# Nanobody design against a Bacteroidota dinitrogenase iron-molybdenum cofactor biosynthesis domain-containing protein

Target sequence: MKRAISALNCQIDEIIAPLFYKCRMFCIHDSELGRANYYENPYFKKSEGYEEDLVDWIVTHGVEEAYSMRFRPKVRALLEAANIKVVELPDQDRSVEEVIESFES

Starting nanobody, numbered sequentially: QVQLQESGGGLVQAGGSLRLSCAASGTISSFNAMGWYRQAPGKERELVAGIIRSGTTTYADSVKSRFTISRDNAKNTVYLQMNSLKPEDTAVYYCAAYRRGPRLTTYWGQGTQVTVSS

This is the structural model for those sequences.
Amino acid sequence: MKRAISALNCQIDEIIAPLFYKCRMFCIHDSELGRANYYENPYFKKSEGYEEDLVDWIVTHGVEEAYSMRFRPKVRALLEAANIKVVELPDQDRSVEEVIESFES
Amino acid sequence: QVQLQESGGGLVQAGGSLRLSCAASGTISSFNAMGWYRQAPGKERELVAGIIRSGTTTYADSVKSRFTISRDNAKNTVYLQMNSLKPEDTAVYYCAAYRRGPRLTTYWGQGTQVTVSS
């Protein structure tokens, strides 16, 4: 199972980015391989209006679940229409590593 | 309904190049995204490159700068240009396409073998 986590940078011990759509990077964790890979968000510096393109880009990675503190309503709807489960995390400082560790519970 | 046919695989020496093609039976502009995946014996299938309808691409780190994905809507074909090939690129390469709808639908080709000898 592949899960996408909004990220500030490529450091696993850094706190997650608070907003899924406007985050600098995505961490994509593959539970089959036990591996996390980081990808730059191609829309981070773009103006608004790229929600469909972002979700389509996320789909190319085979993502099944999306993790962040906040999802704008349009982004949530697009993710759900792509059969991606949206997981809103509490508004508190959790590292990417801490989120990954929670997948095992 | 939708059929994807890969071609262009084969045997090549390290440092060589190959161009894979994926012909679709439907209009490729109707897909939200298309991509290339590969699977080596005993390994999981992995993303190689993806392209969405608007043209944004993504690449696996292991192929970045060496491989290029592109579309030709007139020929209804998606390409993977593979340069500077290495033995670790040896795999069956699959074309995939997805269309958004009430449920996501993903279509796969049958695969084409790429073998890179040292």

All complexes here are computer models, and every outcome is a prediction rather than a measurement.

## Trial 1

The binder takes two swaps, Ser54 to Gly and Leu104 to Asp. Ser54, in CDR2, hydrogen-bonds to target Asp53, while Leu104, in CDR3, rests against target Ala82. The predicted effect is negative, and no reliable pose emerges. Losing the hydrogen bond or putting a charge against a nonpolar surface could be responsible.

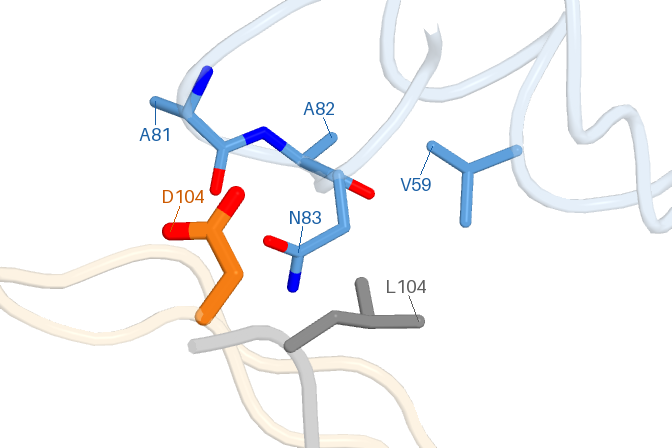
Leu104 to Asp near target Val59, Ala81 and Ala82, with the old side chain gray, the new one orange and target residues blue. Each close-up shows one of several predicted models, with close polar atoms joined by dashes; only those that persist from model to model count as bonds in the text.

## Trial 2

Thr56 to Val changes a CDR2 residue that lies against target loop residues Pro42 and Tyr43 and hydrogen-bonds to the latter. The swap is predicted to impair binding. The binder's placement becomes uncertain, and since valine is shaped like threonine, the missing hydroxyl is the likely cause.

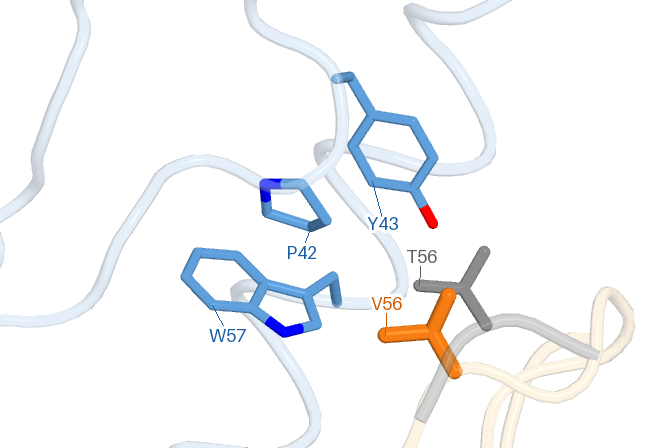
Thr56 to Val beside target Pro42, Tyr43 and Trp57.

## Trial 3

This trial combines Ile52 to Val, Tyr98 to Arg and Arg103 to Ile. CDR2's Ile52 sits against target Asp53, Asp56 and Trp57. In CDR3, Tyr98 contacts target Val59 and hydrogen-bonds to Asp56, while Arg103 has no lasting partner. The variant comes out far behind in the prediction. Without a dependable pose, no single swap can be blamed.

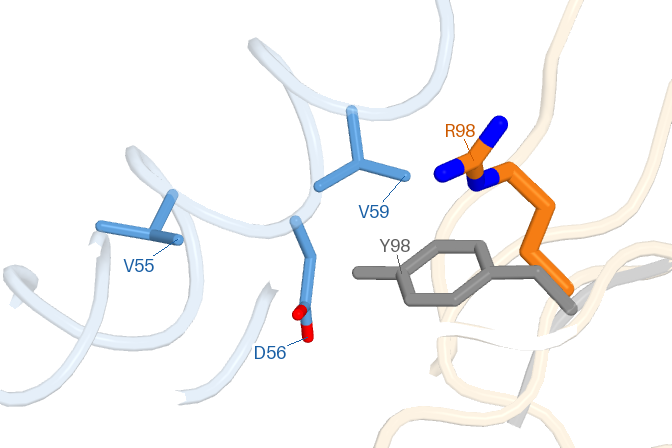
Tyr98 to Arg, overlaid on the parent's pose, near target Val55, Asp56 and Val59.

## Trial 4

The binder swaps are Ser54 to Arg and Arg103 to Phe. Ser54 hydrogen-bonds to target Asp53, and Arg103 makes no consistent contact. The predicted effect is strongly positive, and this variant becomes the parent.

Arg54 forms a salt bridge with target Asp53, and Phe103 grazes target Ala81 and Asn83. Binder Thr57 gains a backbone hydrogen bond to target Trp57, and binder Leu104 reaches target Val59. A closer overall fit may explain the gain, though the swaps' contributions cannot be separated.

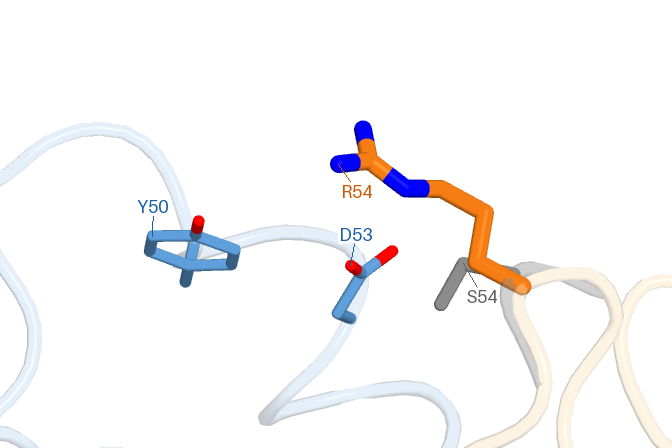
Ser54 to Arg beside target Tyr50 and Asp53.

## Trial 5

Gly50 to Leu adds a side chain where CDR2 only brushes target Thr60. This is expected to reduce affinity sharply. The model finds no convincing arrangement, which suggests that leucine has too little room against the target helix.

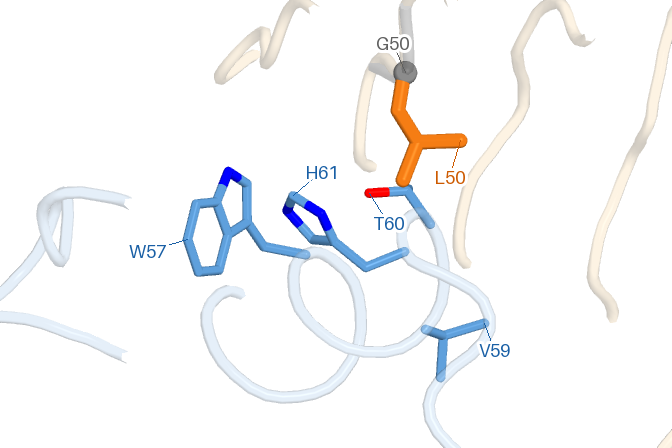
Gly50 to Leu, overlaid on the parent's pose, near target Trp57, Thr60 and His61.

## Trial 6

The binder receives Ile52 to Asp, Tyr98 to Trp and Arg100 to Lys. In the parent, Ile52 covers target Asp53, Asp56 and Trp57, Tyr98 meets target Val59 and Thr60, and Arg100 forms a salt bridge with target Asp56. The predicted effect is strongly negative, with the pose unresolved. One plausible cause is repulsion between the new aspartate and the two target aspartates.

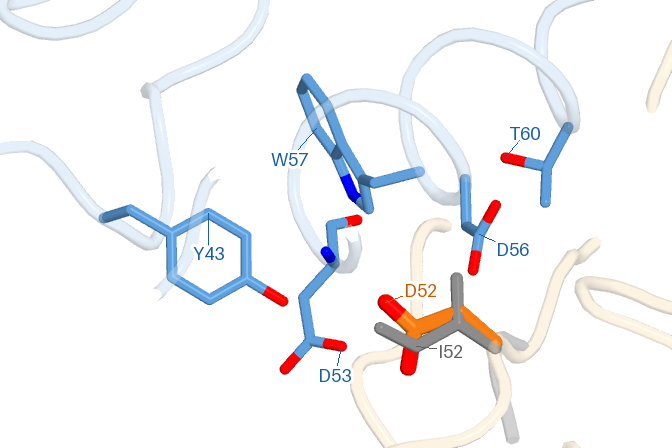
Ile52 to Asp, overlaid on the parent's pose, near target Asp53, Asp56 and Trp57.

## Trial 7

Thr58 to Val alters a CDR2 residue that touches target Trp57 and hydrogen-bonds to His61. Predicted binding is about unchanged, and the parent stays. The binder adopts a different pose, however, with Val58 against target Ile12, Ala36 and Tyr38, so the tie does not show that the hydroxyl is dispensable at the original site.

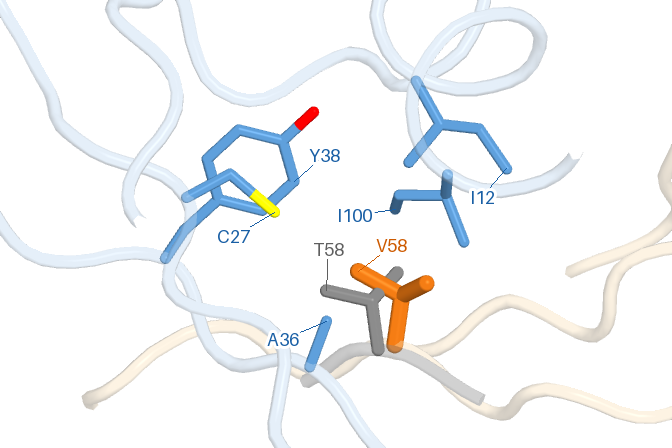
Thr58 to Val, with the parent overlaid on the new pose, near target Ile12, Ala36 and Tyr38.

## Trial 8

Arg54 to Asp reverses the charge of the binder residue paired with target Asp53. The variant comes out ahead in the prediction and becomes the parent.

Asp54 lies against target Tyr43 and hydrogen-bonds to it, while staying close to the like-charged Asp53. Binder Leu47 picks up target Thr60 and binder Arg100 picks up target Leu78, though Thr57 loses its backbone bond. The new contacts apparently outweigh the charge penalty.

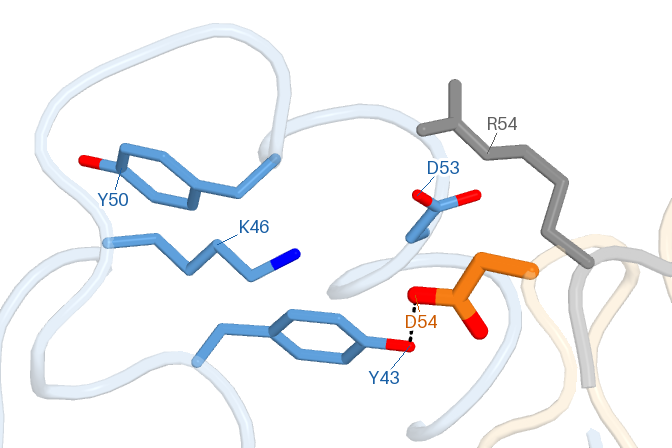
Arg54 to Asp among target Tyr43, Lys46 and Asp53.

## Trial 9

Ile52 to Val, now alone, trims one carbon from the binder side chain covering target Asp53, Asp56 and Trp57. It is predicted to impair binding greatly. Valine touches the same residues, so the contacts do not explain the loss.

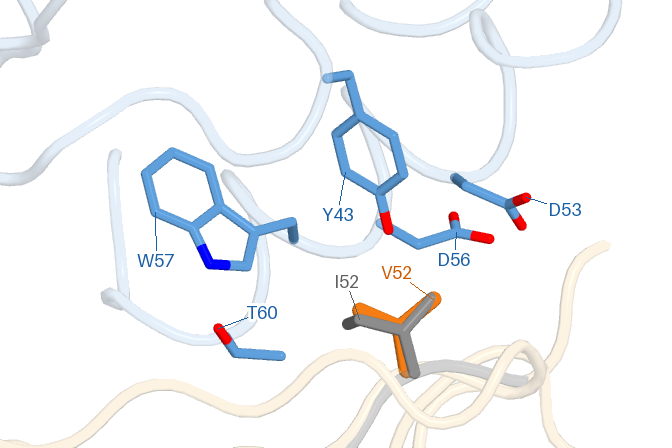
Ile52 to Val against target Asp53, Asp56 and Trp57.

## Trial 10

Three binder side chains shrink: Asn32 to Gly, Ile52 to Ala and Thr56 to Gly. CDR1's Asn32 hydrogen-bonds to target Asp56, Ile52 lies on the same helix, and Thr56 engages target Pro42 and Tyr43. The design falls far behind in the prediction. It has no settled pose, perhaps because it gives up support on both helix and loop.

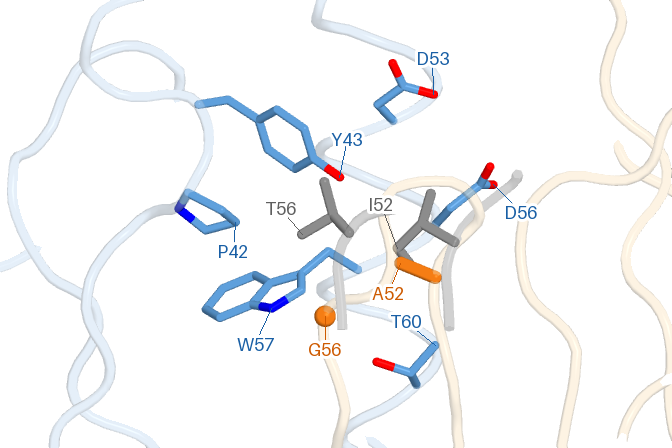
Ile52 to Ala and Thr56 to Gly near target Pro42, Tyr43, Asp56 and Trp57.

## Trial 11

Asp54 to Ala removes the binder carboxylate that hydrogen-bonds to target Tyr43 and neighbours Asp53. The predicted effect is strongly negative. Ala54 only skims target Asp53, and binder Arg100 loses target Leu78. Relieving the repulsion seems a poor trade for the Tyr43 interaction.

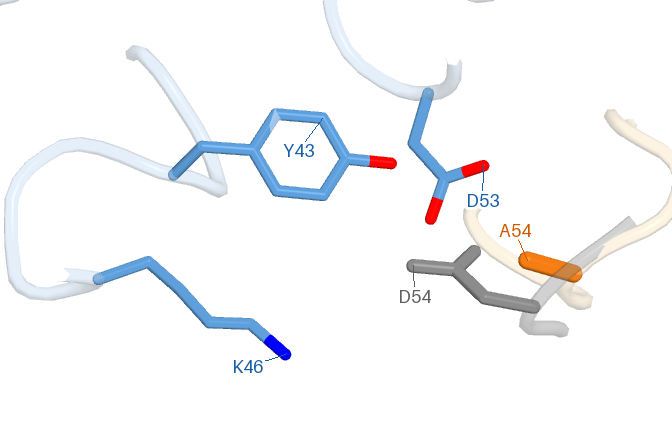
Asp54 to Ala beside target Tyr43, Lys46 and Asp53.

## Trial 12

Asn32 to His and Thr58 to Ala replace binder residues that hydrogen-bond to target Asp56 and His61, respectively. Together they are expected to reduce affinity severely. No clear pose results, and either histidine's bulk or the missing hydroxyl could be the cause.

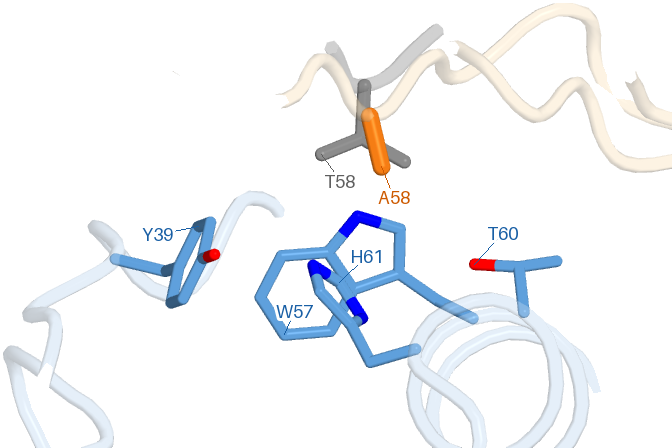
Thr58 to Ala near target Tyr39, Trp57 and His61.

## Trial 13

The binder swaps are Thr58 to Glu, Tyr98 to Trp and Arg100 to Lys. Thr58 meets target Trp57 and His61, and Tyr98 meets target Val59. Arg100 pairs with target Asp56, touches Leu78 and hydrogen-bonds to the Glu52 backbone. The combination is predicted to impair binding heavily and leaves the placement uncertain. The larger residues may crowd the helix, and lysine may not reproduce arginine's spread of contacts.

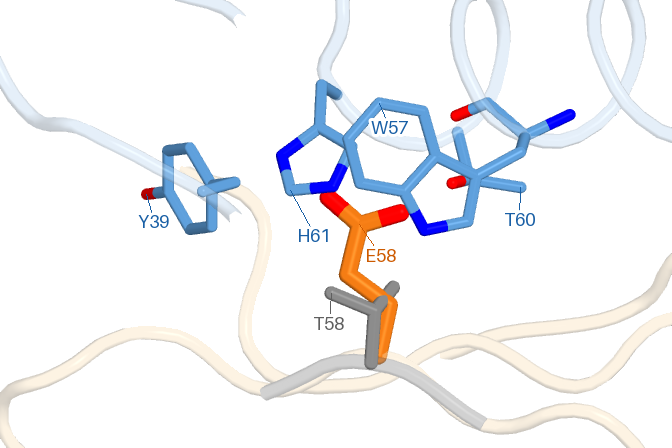
Thr58 to Glu, overlaid on the parent's pose, near target Trp57, Thr60 and His61.

## Trial 14

Asn32 to Gly accompanies Phe103 to Leu. Binder Asn32 hydrogen-bonds to target Asp56, whereas Phe103 just reaches target Ala81. The pair comes out well behind in the prediction, without a trustworthy pose. The lost Asn32 bond is a reasonable suspect, but this trial does not isolate it.

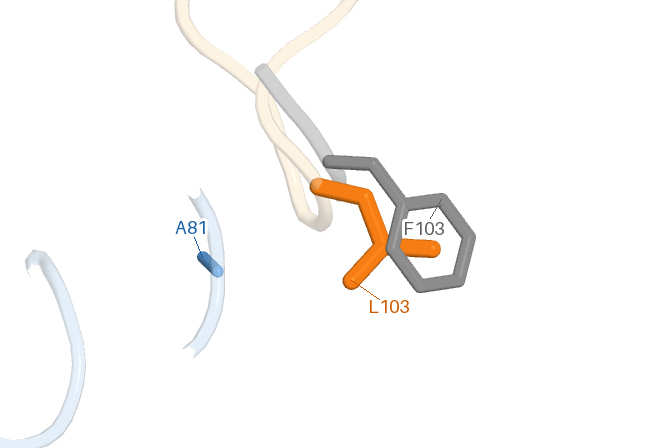
Phe103 to Leu beside target Ala81.

## Trial 15

The binder takes Ile52 to Val, Tyr98 to Phe and Arg99 to Leu. Ile52 contacts target Asp53, Asp56 and Trp57, Tyr98 leans on target Val59, and Arg99 has no stable partner. The set is expected to enhance affinity, and all three swaps pass into the parent.

Val52 keeps the same neighbours, Phe98 covers target Val59 and Thr60, and Leu99 finds no regular contact. Binder Leu47 loses target Thr60. Since Ile52 to Val alone is unfavorable in trial 9, one or both CDR3 swaps probably compensate, perhaps because phenylalanine suits the methyl groups of Val59 and Thr60.

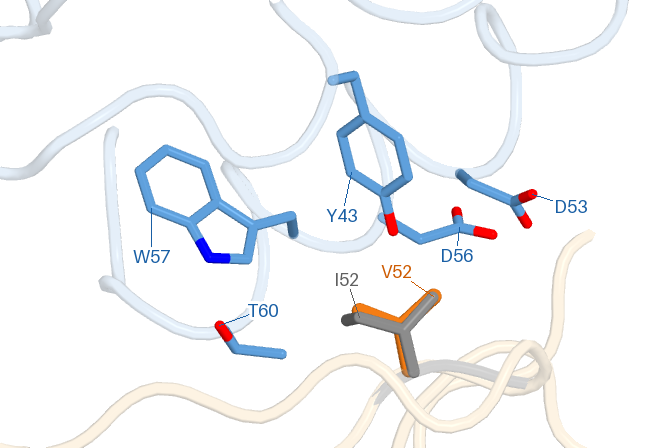
Ile52 to Val near target Asp53, Asp56, Trp57 and Thr60.

## Trial 16

Thr56 to Ala and Thr57 to His change adjacent CDR2 residues. Thr56 touches target Pro42 and hydrogen-bonds to Tyr43, while Thr57 has only glancing contact with target Trp57. The predicted effect is strongly negative. Ala56 still meets both loop residues but lacks the hydrogen bond, and His57 remains marginal. Together with trial 2, this points to the Thr56 hydroxyl.

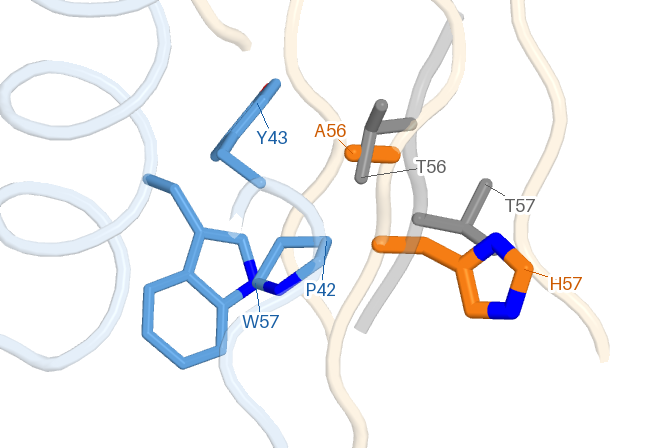
Thr56 to Ala and Thr57 to His beside target Pro42, Tyr43 and Trp57.

## Trial 17

This variant carries Val52 to Ala, Asp54 to Asn and Arg100 to Lys. Binder Val52 rests on target Asp53, Asp56 and Trp57, Asp54 bonds to target Tyr43, and Arg100 links target Asp56 and the Leu78 backbone. It lands far behind the parent in the prediction. The pose is undefined, with thinner packing and weakened polar contacts both possible causes.

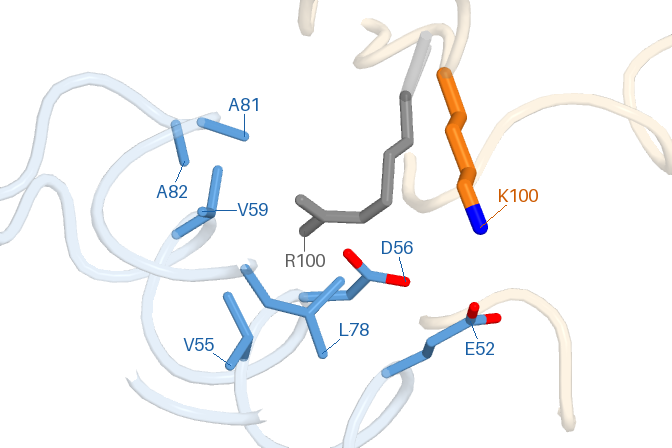
Arg100 to Lys, overlaid on the parent's pose, near target Glu52, Asp56 and Leu78.

## Trial 18

Gly50 to Gln and Phe98 to Gln introduce two amides into the binder. Gly50 lightly touches target Thr60, and Phe98 lies across target Val59 and Thr60. The swaps are expected to reduce affinity greatly, and no firm pose appears. Crowding at position 50, loss of the aromatic ring, or both may account for this.

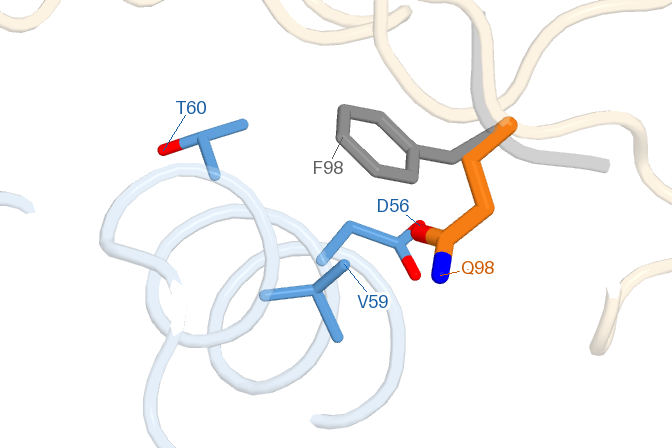
Phe98 to Gln, overlaid on the parent's pose, near target Asp56, Val59 and Thr60.

## Trial 19

CDR2 receives Gly50 to Lys, Val52 to Arg and Thr57 to Ser. Gly50 and Thr57 graze target Thr60 and Trp57, respectively, while Val52 sits on target Asp53, Asp56 and Trp57. The trio is predicted to impair binding severely. No reliable complex is modelled, possibly because the long cationic side chains cannot fit despite the nearby acids.

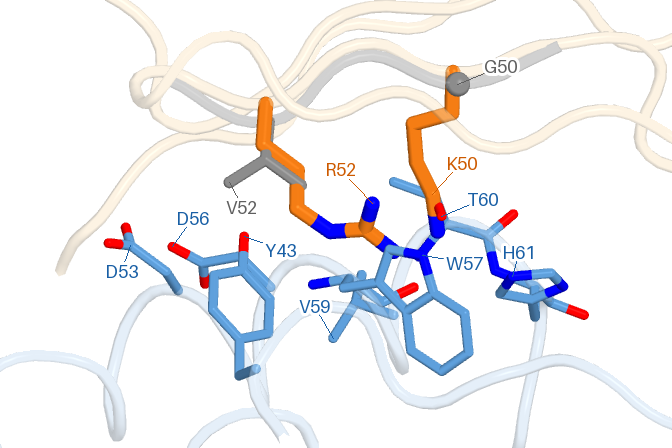
Val52 to Arg and Gly50 to Lys, overlaid on the parent's pose, near target Asp53, Asp56, Trp57 and Thr60.

## The resulting design

The best design is the one from trial 15: QVQLQESGGGLVQAGGSLRLSCAASGTISSFNAMGWYRQAPGKERELVAGIVRDGTTTYADSVKSRFTISRDNAKNTVYLQMNSLKPEDTAVYYCAAFLRGPFLTTYWGQGTQVTVSS

It carries Ile52 to Val, Ser54 to Asp, Tyr98 to Phe, Arg99 to Leu and Arg103 to Phe. It comes out far ahead of the start in the prediction, with a confidently modelled interface.

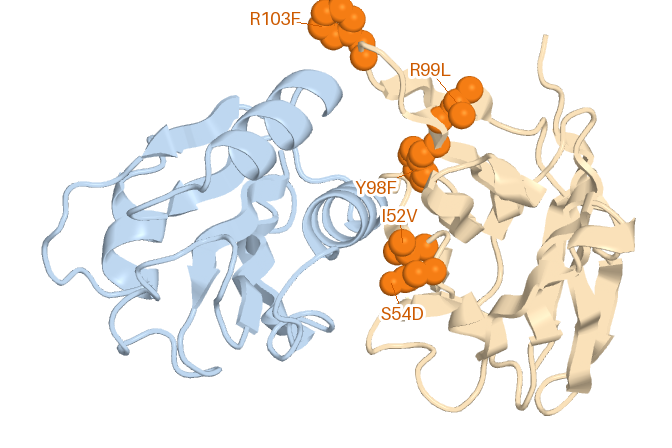
The final complex, with the target pale blue, the binder pale orange and side chains that differ from the start as orange spheres.

## What the target wants from a binder

The predictions favor nonpolar packing along the target helix from Asp53 to His61, with a branched aliphatic residue at binder position 52 and an aromatic ring at 98. Valine at 52 is favored only alongside Phe98 and Leu99. Binder Phe103 and Leu104 extend the packing to target Ala81 and Ala82.

Around this patch, the favored designs place specific polar partners: binder Asp54 and Thr56 bond to target Tyr43, binder Thr58 bonds to target His61, and binder Arg100 and Asn32 meet target Asp56. Charge alone is a poor guide, since aspartate at 54 outranks arginine beside target Asp53.

The predictions argue against bulk at binder position 50, alanine at 54 and losing the hydroxyl at 56. Charge or alanine at 52, replacement of Asn32, tryptophan, arginine or glutamine at 98, and lysine at 100 also look unfavorable, although each is tested only in combination.